# A minibinder at the strand edge of a thioredoxin-like fold

The target was a bacterial protein containing a thioredoxin-like fold domain. Its binding site comprised an exposed β-strand edge, the following loop and a neighbouring helix bearing acidic side chains.

Target sequence: MKKVKIQIFSSGSPYCSSCVEILNLAEEIEKKYRNQVELVRLVGDEVMSKLEEYGFTCVPAMRVGERIKFEGLCPSLSTVEEAIKEELDGNKD

Starting minibinder, 89 residues: GPPDSEADYDFDLRILSISADRARFKLRWRRKGAPESERRRGIVEVSLDRGEAVIQPPVPPAIVRAAREKARRLRERYRADARASAAWQ

The predicted pose of the binder on its target:
């Protein structure tokens, strides 16, 4: 079964509350969707220097599958669930 | 001419990107009964602060009306997400 790949981008700074929130969200996604999602965390200064290469301009950020992007905010779990469903359904179209 | 009704089409909006100031969706549509090869694609971009939706390329009027209404409802949801994220700083 093919898993949806999710990339999470964070500065890792405790002073960026939304960067902390997206890491907490990453844990929730892994618990609920471990059989459907492969999650990768990209955290820290090295990642920050390469954001444009990943297709982003700011953190926190997330990519769901190949095309779905969130940046500059931590999306709700329900929004991420919709994105996961869209990627799973899109693979069947 | 033929009726211009939402019921004559299959269409959807799929998430493409959401940022603090805008949301972008991939629009996919076709006339019902048409083959999959006739499916068309477009982009709907909605400003989260103004609510205006831009649709490219031009599409049938029934799809414009339906896509604008759906984008309006989605905008309301994503503004709420953005406000919740900011409130925790």
């Amino acid at each position: 079964m093919k898993k949806v790949k999710i990339q999470i981008f964070s500065s890792g700074s405790p002073y960026c509350s939304s960067c902390v929130e997206i890491l907490n969200l990453a844990e929730e996604i892994e618990k609920k969707y471990r059989n459907q999602v492969e999650l990768v965390r990209l955290v820290g200064d090295e990642v920050m220097s390469k954001l444009e290469e990943y297709g982003f301009t700011c953190v926190p950020a997330m990519r769901v599958g190949e095309r779905i992007k969130f940046e500059g905010l931590c999306p709700s779990l329900s929004t991420v669930e919709e994105a996961i469903k869209e990627e799973l359904d899109g693979n069947k179209d | 001419g033929p009726p211009d009704s939402e019921a004559d089409y299959d269409f959807d909006l799929r998430i493409l990107s959401i940022s603090a100031d805008r949301a972008r969706f991939k629009l996919r549509w076709r006339r019902k009964g048409a083959p999959e090869s006739e499916r068309r694609r477009g982009i709907v971009e909605v400003s989260l602060d103004r609510g205006e939706a831009v649709i490219q390329p031009p599409v049938p009027p029934a799809i414009v009306r339906a896509a604008r209404e759906k984008a309006r409802r989605l905008r309301e949801r994503y503004r709420a997400d953005a406000r919740a994220s900011a409130a925790w700083q």

In the starting model, Leu16 and Ile18 on the binder's first strand made backbone hydrogen bonds to the target strand at Lys69 and Glu71. The binder's helix brought Arg77, Tyr78 and Asp81 against a patch formed by target Ser76, Thr79 and Glu82.

All structures and binding outcomes here were computational predictions, and none was measured. Each variant was made from, and compared with, the best design so far, called the incumbent.

## 1. Pro57→Gly

Pro57→Gly was predicted to diminish binding. This binder loop residue had no persistent contact with the target, so contacts did not explain why the variant could not be placed reliably. Proline restricts the backbone and glycine frees it, so the loop may have loosened.

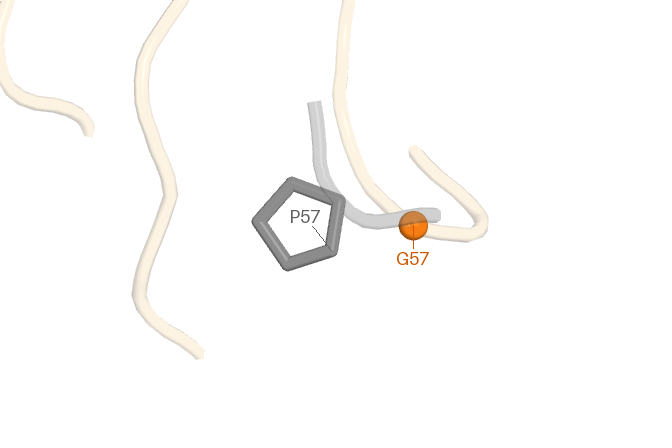
Pro57→Gly, with no target residue near enough to draw; close-ups show the old side chain in gray, the new in orange and target residues in blue. Only one of the repeated predictions is pictured each time, with dashes for its possible hydrogen bonds; the text counts only contacts that most of the models share.

## 2. Arg14→Ile

With Arg14→Ile, predicted affinity fell sharply. On the binder's first strand, Arg14 had rested against target Glu86 and formed a salt bridge with target Asp93. The variant had no dependable binding mode, plausibly because a short, branched hydrocarbon offered neither the reach nor the polarity to suit that acidic patch.

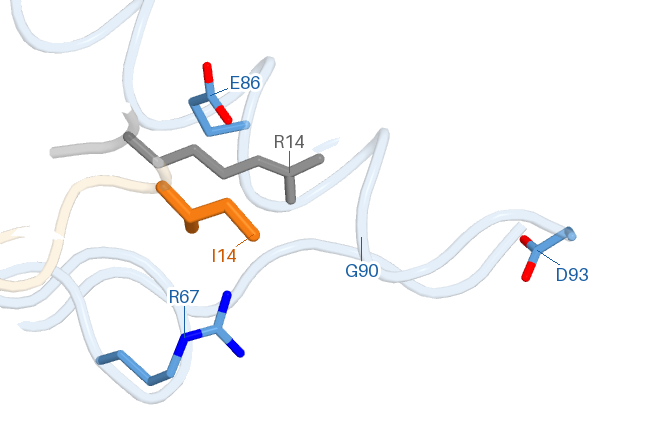
Arg14→Ile beside target Arg67, Glu86, Gly90 and Asp93.

## 3. Ile15→Gln/Asp81→Leu

Ile15→Gln/Asp81→Leu was predicted to diminish binding greatly. Binder Ile15 had nestled against target Ile68, Glu82 and Glu86, while binder Asp81 hydrogen-bonded to target Ser76 and Thr79. The pair put a polar amide at a packing position and a hydrocarbon opposite hydroxyl groups. Either could have been costly, and the new complex was too uncertain to tell.

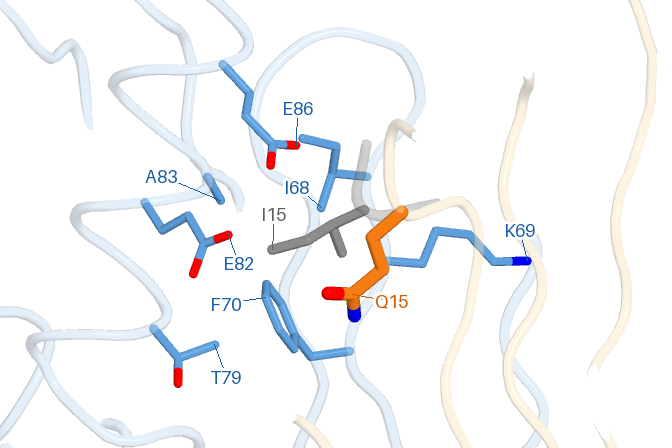
Ile15→Gln, overlaid on the incumbent's pose, with target Ile68, Lys69, Phe70, Thr79, Glu82, Ala83 and Glu86.

## 4. Leu13→Tyr/Arg77→Lys

Predicted affinity fell with Leu13→Tyr/Arg77→Lys. Leu13, on the binder's first strand, had only grazed target Glu86, whereas binder Arg77 formed a salt bridge with target Glu82. Lysine kept the charge but lacked arginine's reach and forked hydrogen-bonding group, and tyrosine added bulk. No trustworthy pose emerged, and the two effects could not be separated.

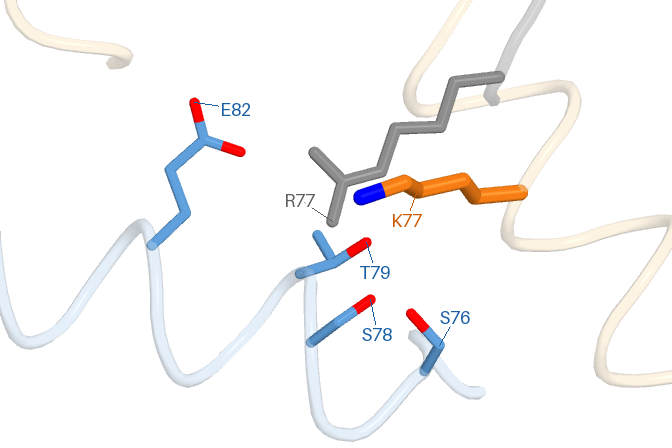
Arg77→Lys with target Ser76, Ser78, Thr79 and Glu82.

## 5. Ala20→Gly

Ala20→Gly brought a steep fall in predicted affinity. Ala20 sat in the loop after the binder's first strand, just brushing target Glu71 and Leu73, and the variant's placement was unresolved. Such light contact hardly accounted for the loss; extra backbone freedom may have frayed the end of the paired strand.

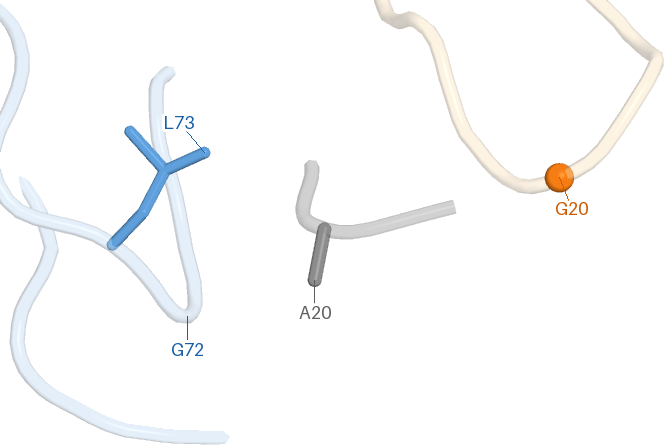
Ala20→Gly, superimposed on the incumbent's pose, near target Gly72 and Leu73.

## 6. Ile18→Phe

The mutation Ile18→Phe was predicted to diminish binding. Binder Ile18 had lain against target Phe70 while its backbone paired with target Lys69 and Glu71. Phenylalanine preserved the hydrophobic character, yet gave no convincing complex. Strand pairing fixes the spacing between backbones, so there was probably too little room for the ring.

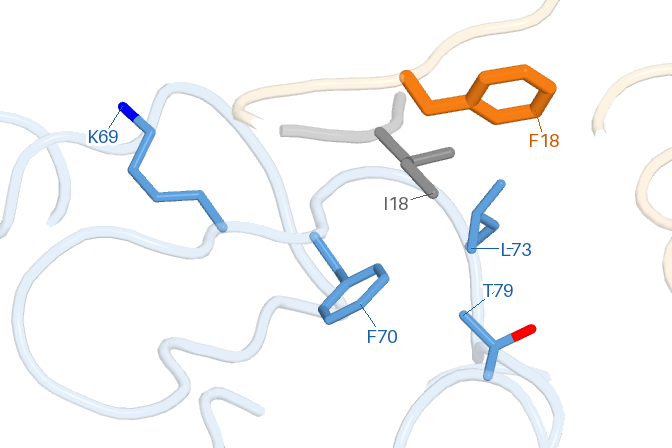
Ile18→Phe, laid onto the incumbent's pose, with target Lys69, Phe70, Leu73 and Thr79.

## 7. Arg14→Asn/Ser19→Val

For Arg14→Asn/Ser19→Val, predicted affinity fell. Neutral asparagine could not reproduce binder Arg14's salt bridge to target Asp93. Farther along the strand, valine replaced a small polar residue that had skimmed target Glu71 and Leu73. The new contacts were uncertain, and although losing arginine fitted the result of variant 2, valine's share remained unknown.

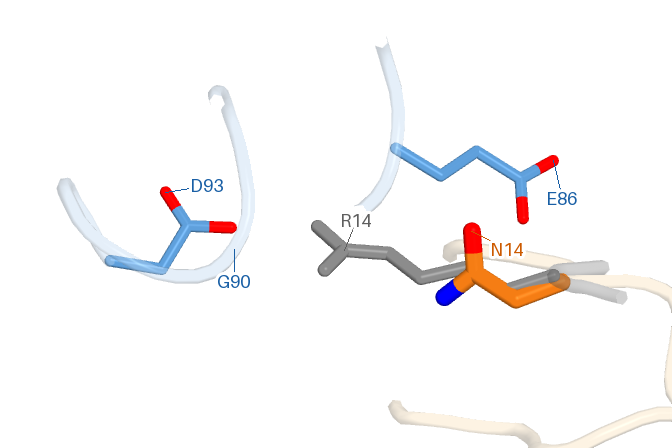
Arg14→Asn, overlaid on the incumbent's pose, with target Glu86, Gly90 and Asp93.

## 8. Arg28→Asp

Arg28→Asp was predicted to diminish binding severely. From the binder's second strand, Arg28 had made only glancing contact with target Asp93. Charges act beyond touching distance, however, so the reversal may have turned attraction into repulsion. The variant found no well-defined position on the target.

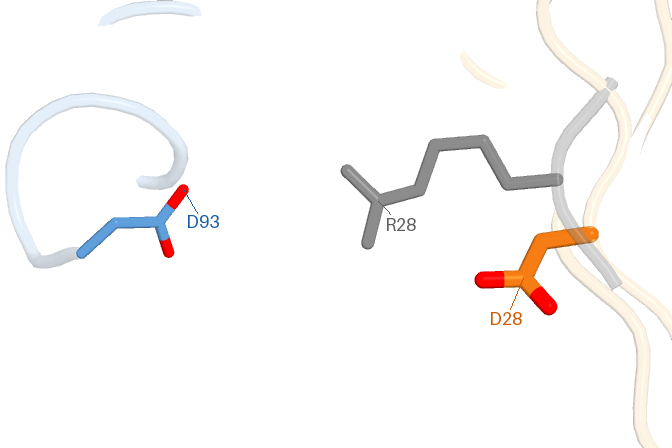
Arg28→Asp and target Asp93.

## 9. Asp81→Leu/Ala82→His

Together, Asp81→Leu/Ala82→His lowered predicted affinity. On the binder's helix, leucine removed the carboxylate suited to target Ser76 and Thr79, while histidine enlarged a residue that had scarcely reached target Leu73. No reliable pose resulted. As in variant 3, lost hydrogen bonds were a reasonable suspect, but the leucine was never tested alone.

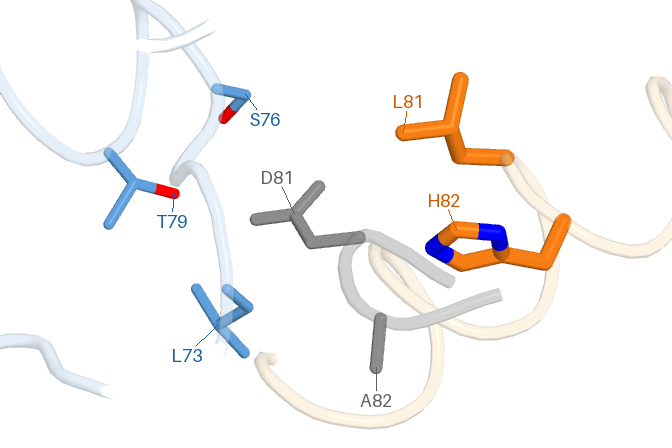
Asp81→Leu/Ala82→His, superimposed on the incumbent's pose, with target Leu73, Ser76 and Thr79.

## 10. Ala20→Asp/Arg28→Gln

Predicted affinity fell a long way with Ala20→Asp/Arg28→Gln. Binder Ala20 had lightly touched target Glu71 and Leu73, an acid and a hydrocarbon, both unpromising neighbours for aspartate. Glutamine meanwhile removed the binder's positive charge near target Asp93. Both mutations made the binder more negative, which may have mattered, but the model was too uncertain to show new contacts.

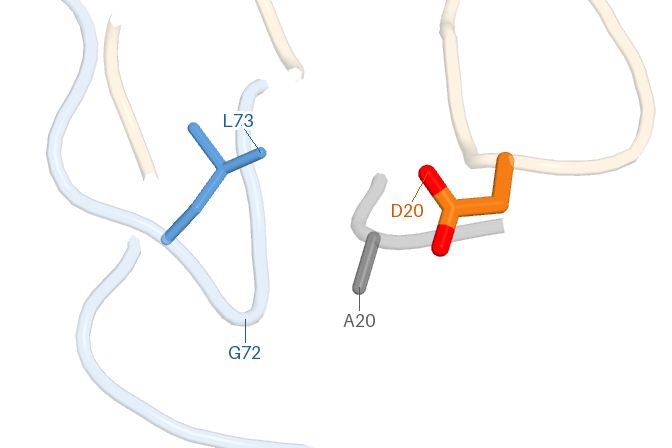
Ala20→Asp, laid onto the incumbent's pose, beside target Gly72 and Leu73.

## 11. Ile15→Val/Asp81→Tyr

Ile15→Val/Asp81→Tyr was predicted to diminish binding markedly. Valine shortened the binder side chain lying against target Ile68, and tyrosine put a large ring where aspartate had hydrogen-bonded to target Ser76 and Thr79. The variant could not be positioned with confidence. Looser packing on the strand, crowding at the helix or both could have been responsible.

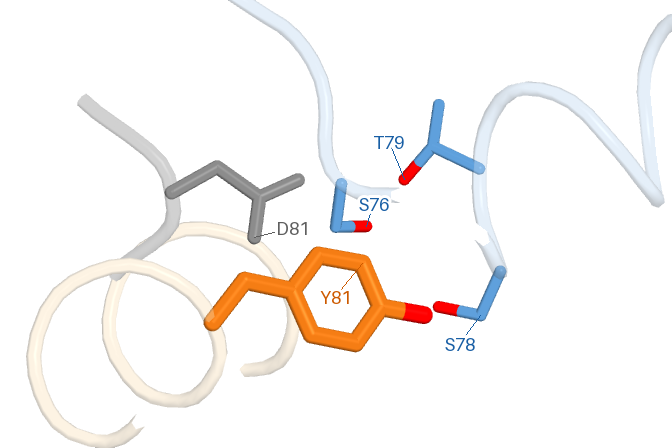
Asp81→Tyr, overlaid on the incumbent's pose, with target Ser76, Ser78 and Thr79.

## 12. Tyr78→Lys

Tyr78→Lys caused a large fall in predicted affinity. The tyrosine had projected from the binder's helix onto target Thr79, and its replacement left the binding mode undefined. A flexible, charged chain was probably a poor substitute for the ring's broad packing surface.

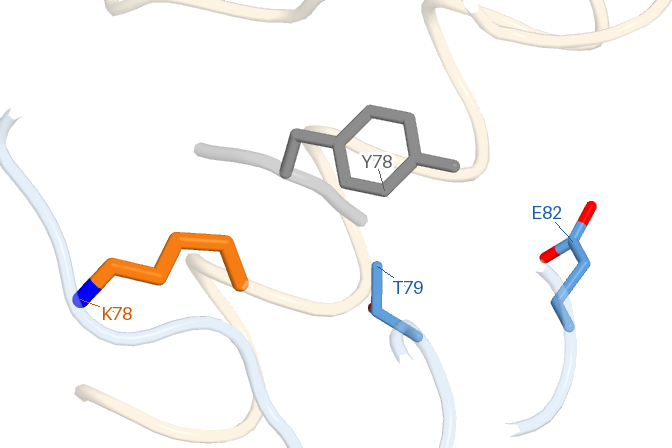
Tyr78→Lys, superimposed on the incumbent's pose, near target Thr79 and Glu82.

## 13. Trp29→Phe/Glu76→Arg

Trp29→Phe/Glu76→Arg was predicted to boost binding, and this variant replaced the starting design as the incumbent. Neither binder position, 29 on the second strand or 76 on the helix, contacted the target consistently before or after. Elsewhere, binder Asp81 gained packing against target Pro75 and a hydrogen bond to the backbone of target Ser76, and binder Ser85 settled against target Leu73.

The effect therefore appeared indirect. The smaller aromatic might have adjusted how the helix sat, or the charge reversal might have suited the acidic site, but neither mutation could be credited alone.

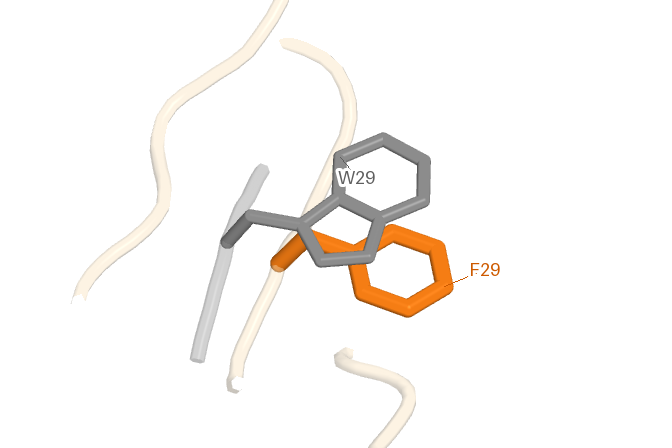
Trp29→Phe, with no target residue close enough to be shown.

## 14. Arg14→Lys/Ser85→Phe

With Arg14→Lys/Ser85→Phe, predicted affinity fell steeply. In the new incumbent, binder Arg14 only brushed target Arg67, Glu86 and Gly90, while Ser85 on the binder's helix met target Leu73 and hydrogen-bonded to the backbone of target Cys74. Lysine retained the charge with a different shape; phenylalanine removed a hydroxyl and may have crowded the target loop. No credible pose remained, and the cause could not be assigned to either.

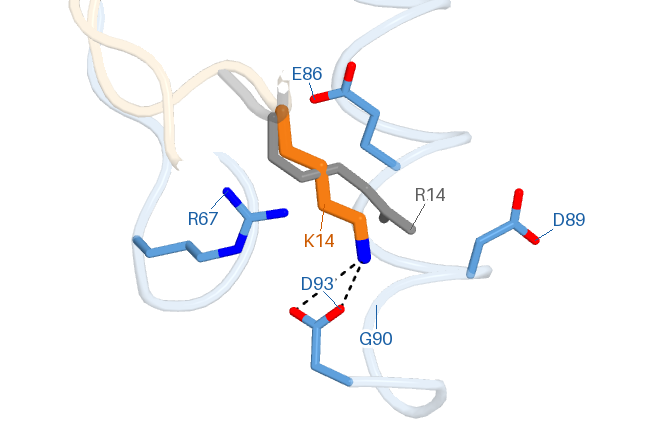
Arg14→Lys with target Arg67, Glu86, Asp89, Gly90 and Asp93.

## 15. Ala20→Pro

Ala20→Pro was predicted to diminish binding. The binder's alanine had sat at the fringe of target Glu71, Gly72 and Leu73, and the proline variant had no secure placement. Since glycine had also fared poorly, this loop may have needed a conformation that alanine supported, glycine held too loosely and proline distorted.

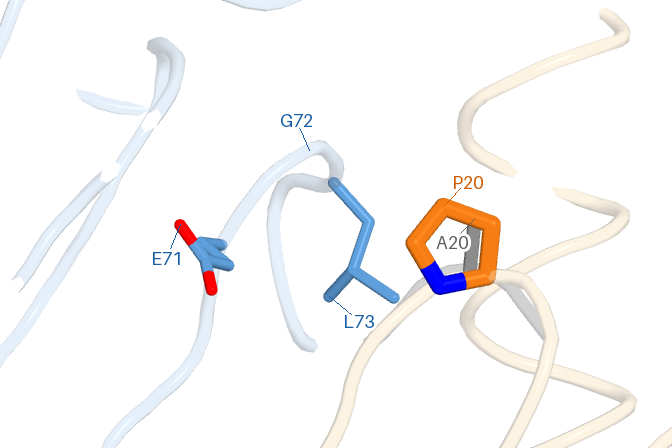
Ala20→Pro beside target Glu71, Gly72 and Leu73.

## 16. Leu13→Glu

Predicted affinity fell substantially with Leu13→Glu. Binder Leu13 had made only marginal contact with target Glu86, and the variant's interface was unresolved, so contacts explained little. Glutamate may have been repelled by the acidic target helix, or may have destabilized the binder's first strand.

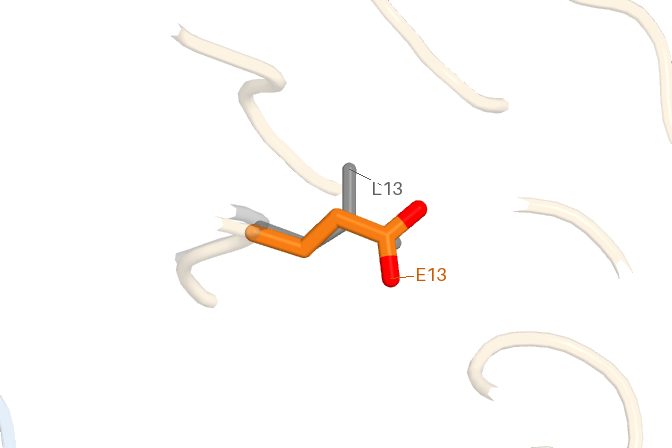
Leu13→Glu, with no target residue within drawing distance.

## 17. Ile18→Ala

Ile18→Ala was predicted to boost binding strongly, and it joined Phe29 and Arg76 in the incumbent. Like isoleucine, alanine paired through its backbone with target Lys69 and Glu71 and touched target Phe70. Binder Tyr78 now also reached Phe70, and binder Arg28 gained a salt bridge with target Asp93, although binder Ile15 lost its packing against target Glu86.

The likely reading was that isoleucine had overfilled this spot. Trimming it to a methyl group preserved the strand pairing and may have let the binder's helix approach the target ring.

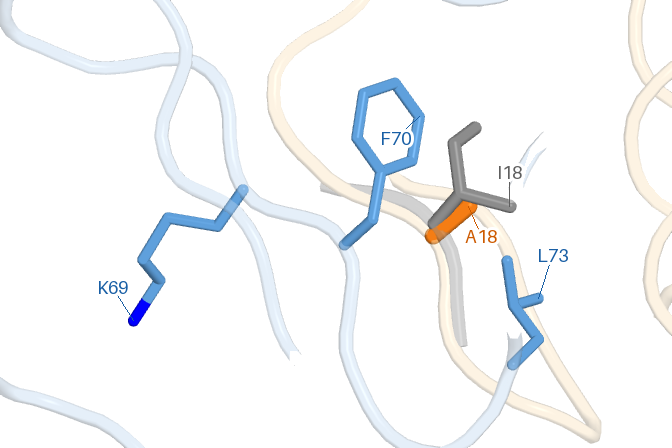
Ile18→Ala with target Lys69, Phe70 and Leu73.

## 18. Ala18→Phe

After Ala18→Phe, predicted affinity fell sharply. Binder Ala18 had combined strand pairing with a fit against target Phe70, whereas phenylalanine again gave no reliable complex. Taken with variants 6 and 17, this put alanine ahead of isoleucine and isoleucine ahead of phenylalanine, as expected if space was limiting.

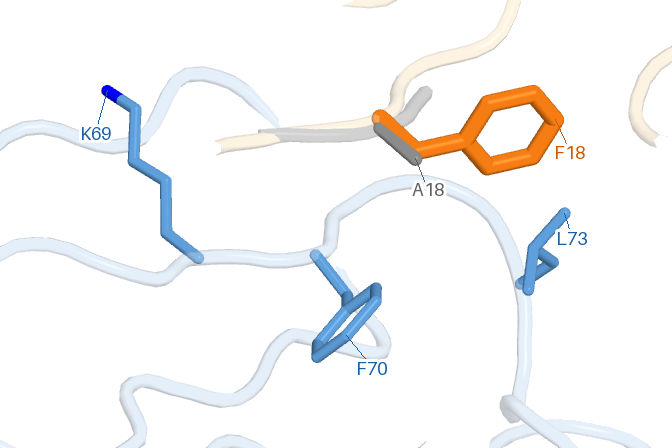
Ala18→Phe with target Lys69, Phe70 and Leu73.

## 19. Ser17→Gly/Arg77→Glu

Ser17→Gly/Arg77→Glu was predicted to diminish binding. Binder Ser17 had leaned on target Lys69, but glycine only grazed target Ile68, Lys69 and Phe70. Binder Arg77 had lain against target Thr79 and Glu82, whereas glutamate hydrogen-bonded to target Ser78.

The binder also shifted: its Ile15 left target Ile68 for Phe70, Glu82 and Ala83, and its Tyr78 lost its packing against target Phe70 and Thr79. Repulsion from target Glu82 or a more flexible strand could have driven the move, and the new contacts apparently did not compensate.

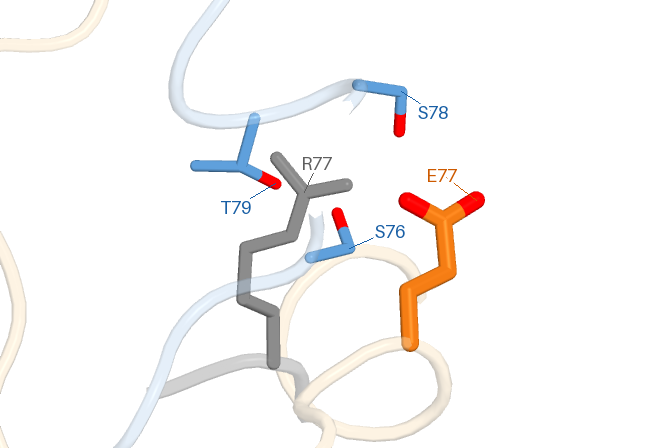
Arg77→Glu, with the incumbent laid onto the new pose, near target Ser76, Ser78 and Thr79.

## The final design and what the target wants

The best design was variant 17, carrying Ile18→Ala/Trp29→Phe/Glu76→Arg. Its predicted affinity rose far above that of the start, and its interface was modelled with confidence.

Final sequence: GPPDSEADYDFDLRILSASADRARFKLRFRRKGAPESERRRGIVEVSLDRGEAVIQPPVPPAIVRAAREKARRLRRRYRADARASAAWQ

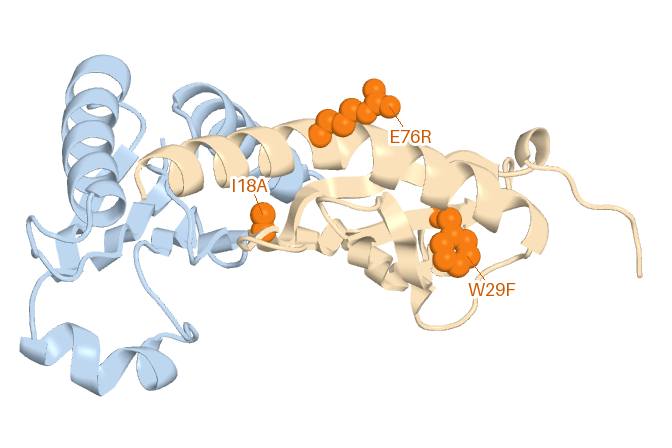
The final complex, with the target pale blue, the binder pale orange and side chains that differ from the start as orange spheres.

The predictions favoured a binder strand paired with target Lys69 and Glu71 through the backbones of positions 16 and 18, with a small side chain, alanine, at 18 facing target Phe70. Alongside, the binder kept hydrophobic Ile15 against target Ile68, Ser17 against target Lys69, and the long, basic Arg14 and Arg28 towards target Glu86 and Asp93.

On the binder's helix, the favoured arrangement put aromatic Tyr78 over target Phe70 and Thr79, basic Arg77 beside target Glu82, and compact hydrogen-bonding residues, Asp81 and Ser85, along the target stretch from Leu73 to Thr79. Evidence for binder positions 15, 17, 77, 81 and 85 came only from paired mutations, as did the benefit of Phe29 with Arg76.

The predictions argued against bulk at binder position 18, lysine in place of the ring at 78, glycine or proline at 20, loss of arginine at 14, and new acidic residues near the target's carboxylates. Overall, they favoured a close-fitting strand, flanked by aromatic packing and by positive charge facing the acidic surface.